# A nanobody against a DUF2325 domain-containing protein

An arginine stands on a strand of the target, a DUF2325 domain-containing protein, offering a positive charge beside a patch of leucine and isoleucine. Two helices and a polar loop complete the site, and the binder is a 116-residue nanobody.

Target sequence: MSVVIIGGNDRMISEYKQICKEYQCKAKVFTQMPGNLKGQIGNPDLLVLFTSTVSHKMINSALKEASKKNLSIARCHSASSTALKSILSDHFIVS

Starting nanobody: QVQLVESGGGLVQPRGSLRLSCAASGFTSSILMMSWYRQAPGKEREMVSTIILDVGITNYSDSVKGRFTISRDNAKNTVYLHMNSLKPEDTAVYYCNAQYKPLRPWGQGTQVTVSS

The two are predicted to dock like this:
Amino acid sequence: MSVVIIGGNDRMISEYKQICKEYQCKAKVFTQMPGNLKGQIGNPDLLVLFTSTVSHKMINSALKEASKKNLSIARCHSASSTALKSILSDHFIVS
Amino acid sequence: QVQLVESGGGLVQPRGSLRLSCAASGFTSSILMMSWYRQAPGKEREMVSTIILDVGITNYSDSVKGRFTISRDNAKNTVYLHMNSLKPEDTAVYYCNAQYKPLRPWGQGTQVTVSS
Repeated sequence: MSVVIIGGNDRMISEYKQICKEYQCKAKVFTQMPGNLKGQIGNPDLLVLFTSTVSHKMINSALKEASKKNLSIARCHSASSTALKSILSDHFIVS
Repeated sequence: QVQLVESGGGLVQPRGSLRLSCAASGFTSSILMMSWYRQAPGKEREMVSTIILDVGITNYSDSVKGRFTISRDNAKNTVYLHMNSLKPEDTAVYYCNAQYKPLRPWGQGTQVTVSS
């Protein structure tokens, strides 16, 4: 399982990755606009947008790519570890 | 129960137009994104168009850009695919899909046939 996270706090990047690892997910985290958003997003199983910490331009660019690739998207105002855990629990059903 | 129901398919002549509808029911929370796919006999299902419902961001496959338009009516929980300048290669079953976490429900499909 792969997750791309757009936004969040620079100081939490390691924590975001560790949380994703606990849900058996590999994470890429972009707290700033990458130079090649299309290529850097790839085809993750989930795209997470922490909207409180990102520019409107980053949000719209990420949504455009997600729409183009029909990716699973989660948007959340809060960028806390609790918010990320809730997102991962909601989006990954253990059947 | 979550349901998507496509309608509006039919037989149409080349360069003709059709409007497909996808009516959503049984959704208790916001649908984030809706998509149209199509599948011709013996081929893989392919994406046609997507729309992110709350912001209206749309995307189209290269094969339909400029000819097809996706739109929404949030009051009716319905998404439309306006198809113009239809070609025989557009012949397929057209499916609606929704992102409704964690589920990605599909409609049953509506047949579009463009006569040759």

Residues are numbered sequentially along each chain, without an antibody numbering scheme. Nothing here is measured: all structures and binding effects are computational predictions. Each variant is made from, and compared with, the best design so far, called the template.

## The CDR3 tip

Is predicted binding gained or reduced with K101->T? The binder's K101 forms a salt bridge with the target's D90 and rests against H91.

Neither; it is about the same, and the template keeps lysine. Threonine contacts both target residues and hydrogen-bonds to H91, which may offset the lost charge pair.

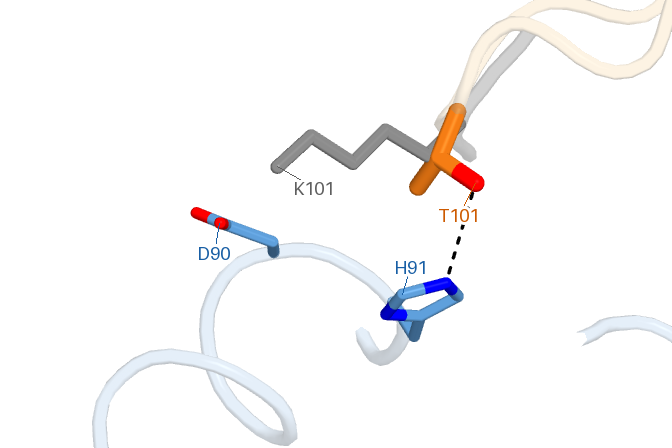
K101->T near the target's D90 and H91, with the old side chain gray, the new one orange and target residues blue. Each close-up shows one of several predicted models, with close polar atoms joined by dashes; the text goes by what most predictions agree on, which may be fewer bonds.

What happens to modelled binding in the P102->G variant? This CDR3 proline lies against the target's H91 and I93.

It likely goes up, and the variant becomes the template. G102 makes a backbone-to-backbone hydrogen bond with the target's D90, and the backbone of the binder's K101 bonds to H91, though a few contacts elsewhere lapse. Glycine supplies the amide hydrogen that proline lacks, and its flexibility probably lets the loop settle against the helix.

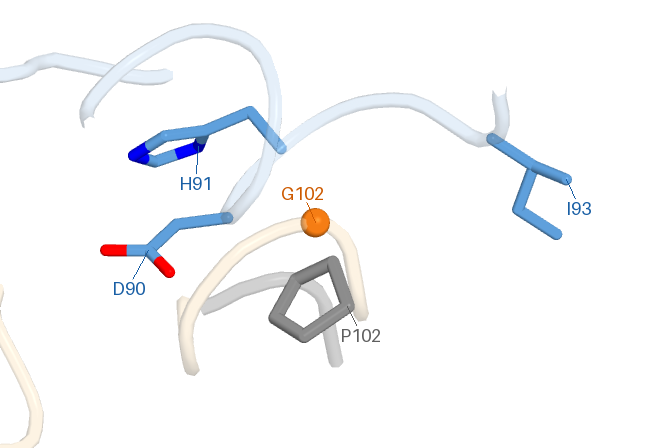
P102->G with the target's D90, H91 and I93.

## Around the target's S67 and N70

Is the M33->K variant expected to enhance binding? In CDR1, M33 touches the target's N70 and I73.

No, predicted binding falls, so methionine stays. Lysine hydrogen-bonds to the target's N70 and to the backbone at N70 and L71, but leaves I73, while the binder's T50 and I52 lose their hold on S67. The new bonds apparently do not repay those losses and the cost of partly burying a charge.

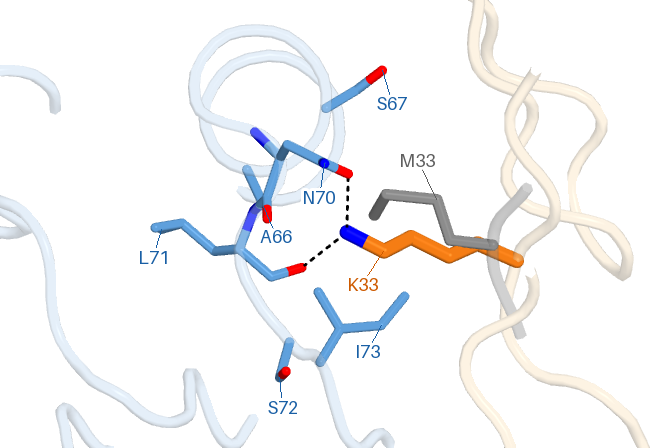
M33->K beside target residues including S67, N70, L71 and I73.

Does the prediction show binding gained or reduced with T50->S? This CDR2 threonine hydrogen-bonds to both the side chain and backbone of the target's S67, and leans on N70.

Reduced, and the edit is dropped. Serine keeps only the bond to the S67 side chain. Without threonine's methyl group it no longer touches N70, and may leave this spot underfilled.

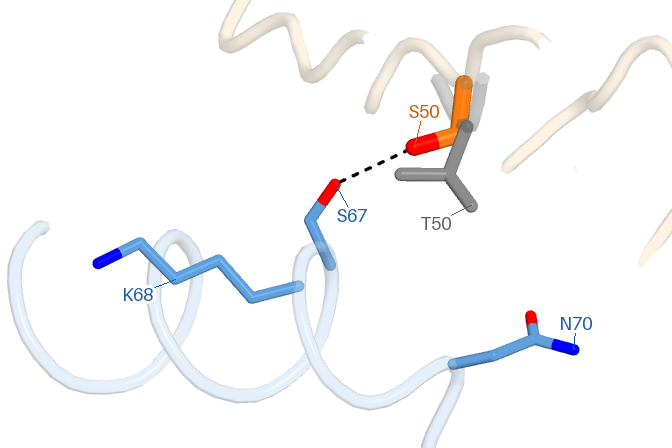
T50->S with the target's S67, K68 and N70.

## The CDR3 tip and CDR1

What happens to predicted binding in the G102->N variant? The template's glycine bonds to the target's D90, backbone to backbone.

It likely goes down, so glycine remains. Asparagine rests against the target's D90 and H91 but loses that bond. As with proline, side-chain contact here seems worth less than a close backbone approach.

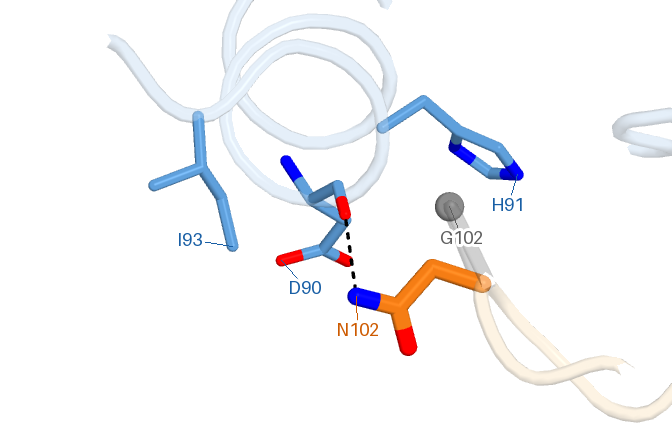
G102->N with the target's D90, H91 and I93.

Does the L32->I variant enhance binding in the model? This CDR1 leucine makes a nonpolar contact with the target's I73.

Yes, predicted binding improves, and this is the new template. Isoleucine keeps the I73 contact, and the binder's L103 now meets the target's V94. Branching closer to the backbone may subtly adjust the loops, but the contacts give no clear explanation.

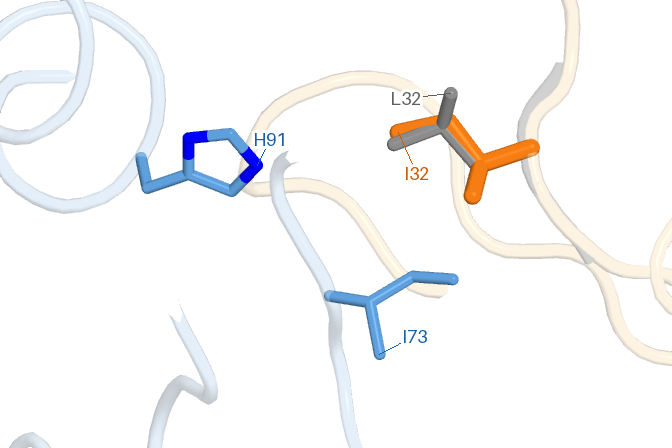
L32->I with the target's I73 and H91.

## CDR2 and the target's R75

Is computed binding gained or reduced with D54->L? The binder's D54 forms a salt bridge with the target's R75.

Greatly reduced, and aspartate stays. Leucine only grazes R75. It is close to aspartate in size but has no charge or hydrogen-bond acceptor, which probably leaves the arginine without a partner.

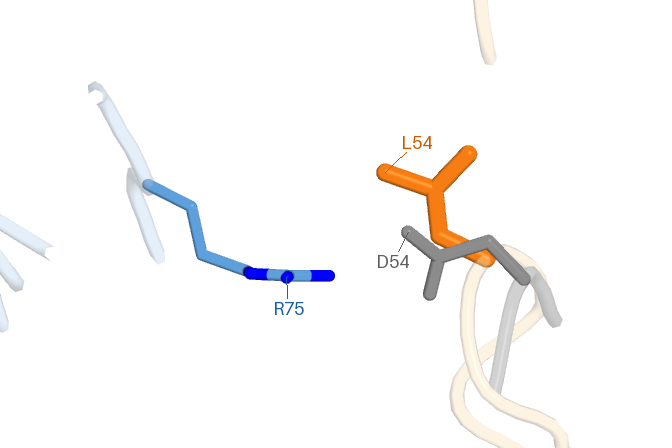
D54->L opposite the target's R75.

What is expected of binding in the I52->W variant? The binder's I52 sits against the target's L63, S67 and I73.

It likely drops sharply, and the edit is discarded. The model finds no reliable placement for this variant, so its contacts cannot be read. The rigid indole is plausibly too large for the space between helix and strand.

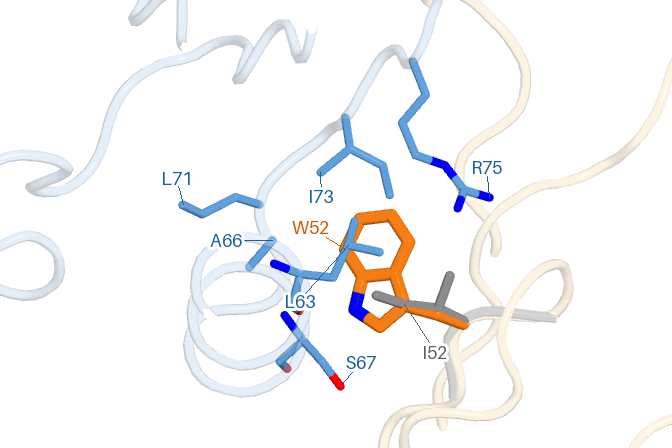
I52->W overlaid on the earlier design's pose, among target residues including L63, S67, I73 and R75.

Is the D54->S variant predicted to enhance binding? It replaces the aspartate paired with the target's R75 by a small, neutral, polar residue.

No, modelled binding is far weaker, and the template stands. Serine hydrogen-bonds to R75, while the binder's I52 slips off the target's I73 and G102 loses its bond to D90. Together with the leucine result, this suggests that R75 needs a negative charge opposite it.

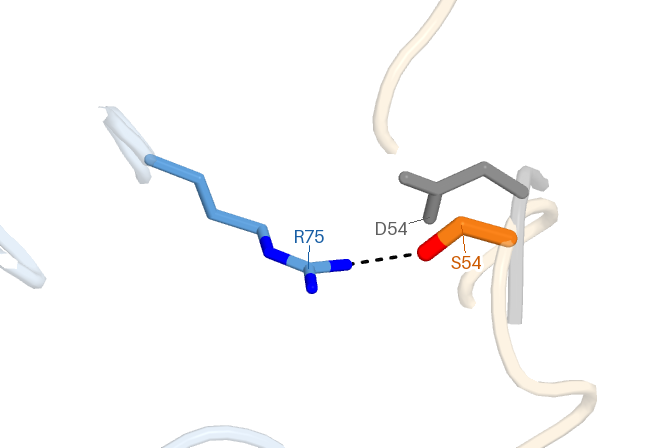
D54->S opposite the target's R75.

## The target's loop and strand edge

Is predicted binding gained or reduced with Q99->L? In CDR3, Q99 lies on the target's S72 and I73 and hydrogen-bonds to H91 and the I73 backbone.

Reduced by a wide margin, so glutamine stays. No trustworthy pose emerges. Leucine's side chain cannot hydrogen-bond, and presumably leaves the strand's polar backbone unsatisfied.

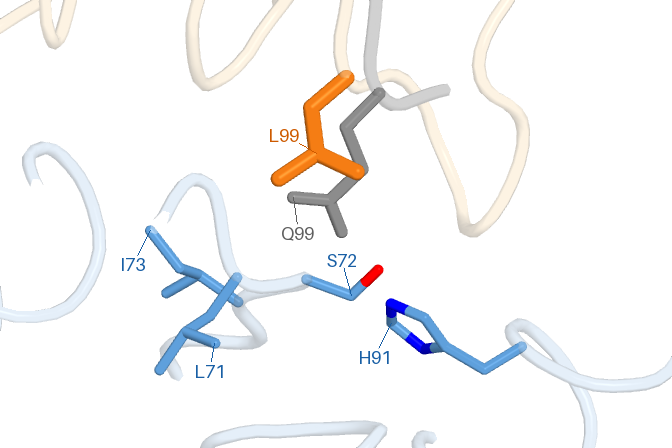
Q99->L with the target's L71, S72, I73 and H91.

What happens to computed binding in the T50->R variant? The binder's T50 still bonds to the target's S67 and touches N70.

It likely stays put, and threonine is retained. Arginine gives up the S67 bonds but rests on N70 and hydrogen-bonds to it. Elsewhere, the binder's Q99 gains a bond to the target's L71 backbone, while some I73 packing and the G102 bond to D90 disappear. Threonine and arginine both reach N70 and serine does not, so that contact may be what matters in this template.

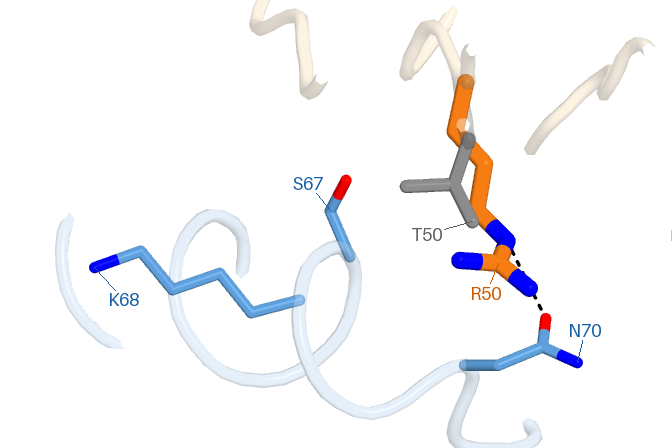
T50->R with the target's S67, K68 and N70.

Does the Q99->N variant enhance predicted binding? It shortens by one carbon the side chain that spans the target's S72, I73 and H91.

No, binding is expected to fall steeply, and the edit is left behind. Asparagine bonds to the target's backbone at L71 and I73 and touches S72, but loses the H91 bond and the packing on I73. The binder's M33 and I52 also leave I73. An amide with shorter reach seems to pull the interface out of its fit.

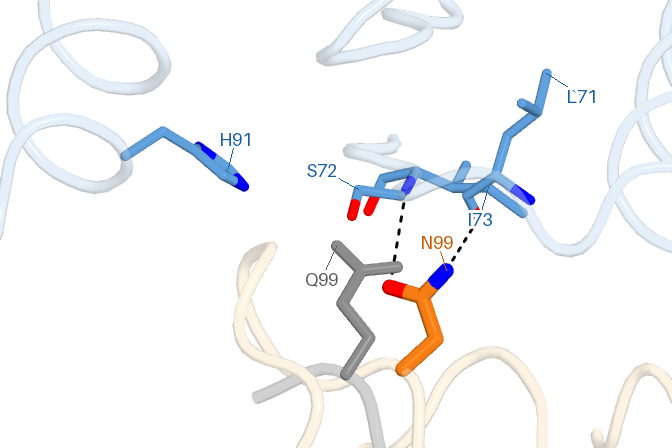
Q99->N with the target's L71, S72, I73 and H91.

Is modelled binding gained or reduced with Q99->Y? Here a ring replaces the glutamine that bonds to the target's H91 and I73 backbone.

Strongly reduced, leaving the template as it is. The complex cannot be placed with confidence. Tyrosine can hydrogen-bond, but its bulk probably prevents it from doing so where glutamine does.

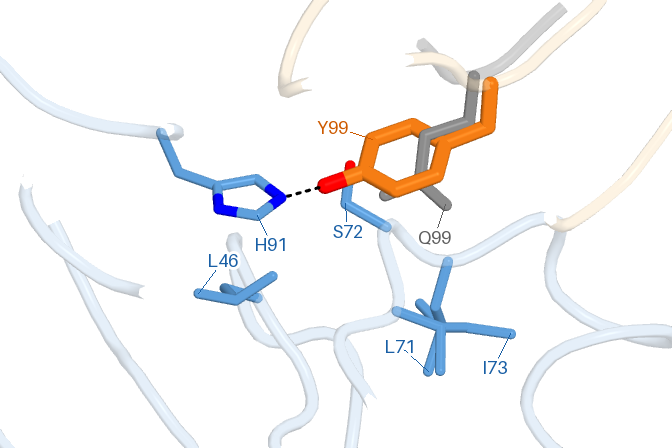
Q99->Y with the target's L46, L71, S72, I73 and H91.

## The helix face

What happens to predicted binding in the I57->W variant? This CDR2 isoleucine touches L63 and K64 on the target's helix.

It likely rises substantially, and the variant becomes the template. Tryptophan covers the target's L63, K64 and S67 and hydrogen-bonds to N60. The binder's V55 now touches R75, and its framework Y37 packs against N70 as M33 and T50 move off that residue. The helix face appears open enough for a broad ring, which buries more surface while offering a hydrogen-bond donor.

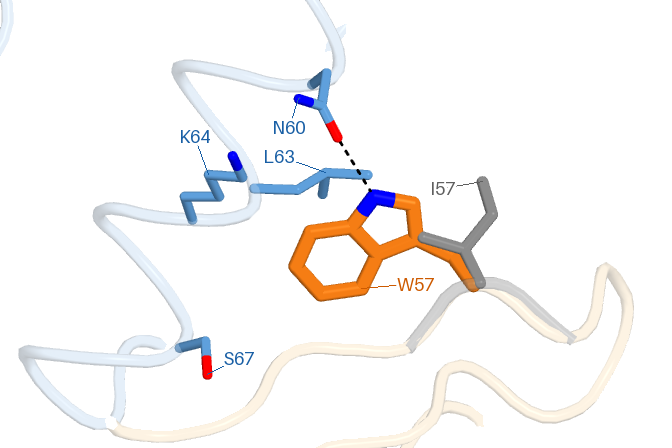
I57->W with the target's N60, L63, K64 and S67, the earlier binder overlaid on the variant's pose.

## CDR3 and CDR2 at the strand and beside H91

With W57 in place, is the Q99->N variant expected to enhance binding? The binder's Q99 now lies on the target's S72 and I73 and bonds to the I73 backbone, without its H91 bond.

No, predicted binding is again far weaker, and glutamine stays. This time there is no dependable pose. Since this template already lacks the H91 bond, glutamine's fit along the strand is the likelier requirement.

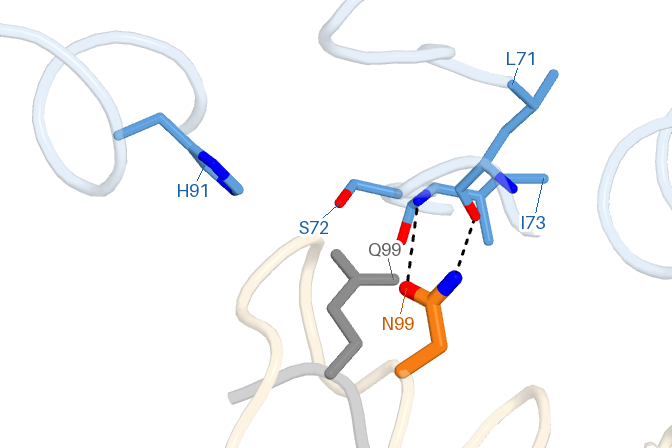
Q99->N in the W57 template, with the target's L71, S72, I73 and H91.

Is computed binding gained or reduced with I52->L? The binder's I52 now contacts the target's L63 and I73.

Neither; it barely changes, and isoleucine is kept. Leucine preserves both contacts and adds the target's R75. The space seems to accept either medium aliphatic shape, unlike the much larger tryptophan.

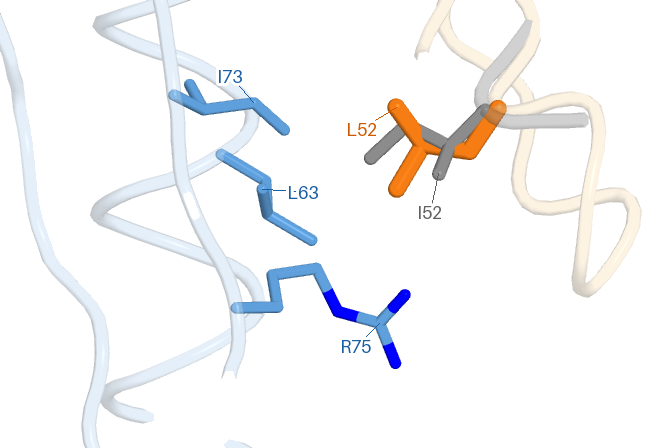
I52->L with the target's L63, I73 and R75.

What happens to predicted binding in the K101->T variant of this template? The binder's K101 now contacts the target through a hydrogen bond from its own backbone to H91.

It likely goes far down, so lysine stays. No convincing pose is found, although the same edit was neutral in the starting design. The contacts do not explain this, since threonine has the same backbone atoms. Perhaps a branched residue suits the loop less well once its neighbor is glycine.

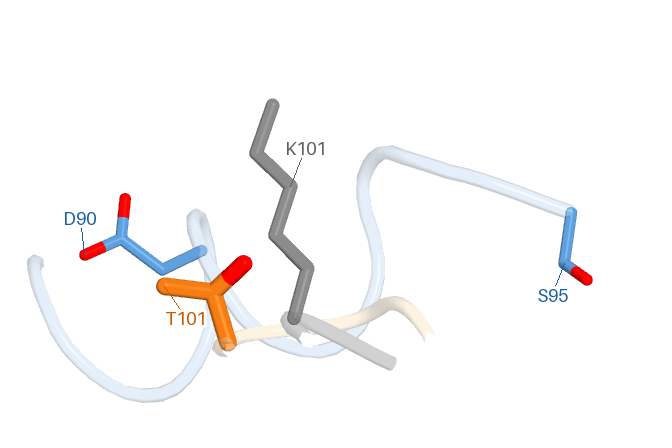
K101->T in the W57 template, with the target's D90 and S95.

## The interface as a whole

The best design carries L32->I/I57->W/P102->G. It is predicted to bind far better than the start, and its interface is modelled with confidence.

Final nanobody: QVQLVESGGGLVQPRGSLRLSCAASGFTSSIIMMSWYRQAPGKEREMVSTIILDVGWTNYSDSVKGRFTISRDNAKNTVYLHMNSLKPEDTAVYYCNAQYKGLRPWGQGTQVTVSS

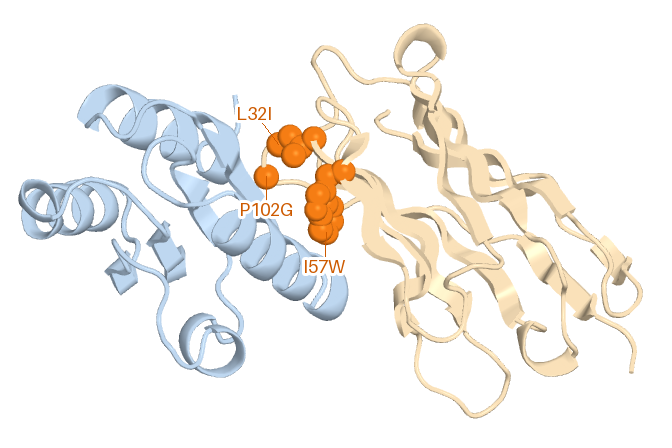
The final complex, with the target pale blue, the binder pale orange and side chains that differ from the start as orange spheres.

The predictions favor a binder that covers the target's helix, pairs with its arginine and bonds to its strand edge. That means tryptophan at binder position 57, lying across L63, K64 and S67; aspartate at 54, facing R75; and glutamine at 99, reaching the I73 backbone. Around the target's I73 they favor moderately sized nonpolar side chains: isoleucine at 32, methionine at 33, and isoleucine or leucine at 52.

The binder's T50 and N59 supply hydrogen bonds to the target's S67, while its Y37 and R104 bond to the region around N70. At the CDR3 tip, the predictions favor lysine at 101 followed by glycine, although the glycine's bond to D90 is absent from the final model.

They disfavor a neutral residue at 54, a bulky ring at 52, lysine at 33, serine at 50, and shorter, nonpolar or aromatic replacements at 99. Threonine at 101 is also best avoided: an edit tolerated in one template can be costly in another.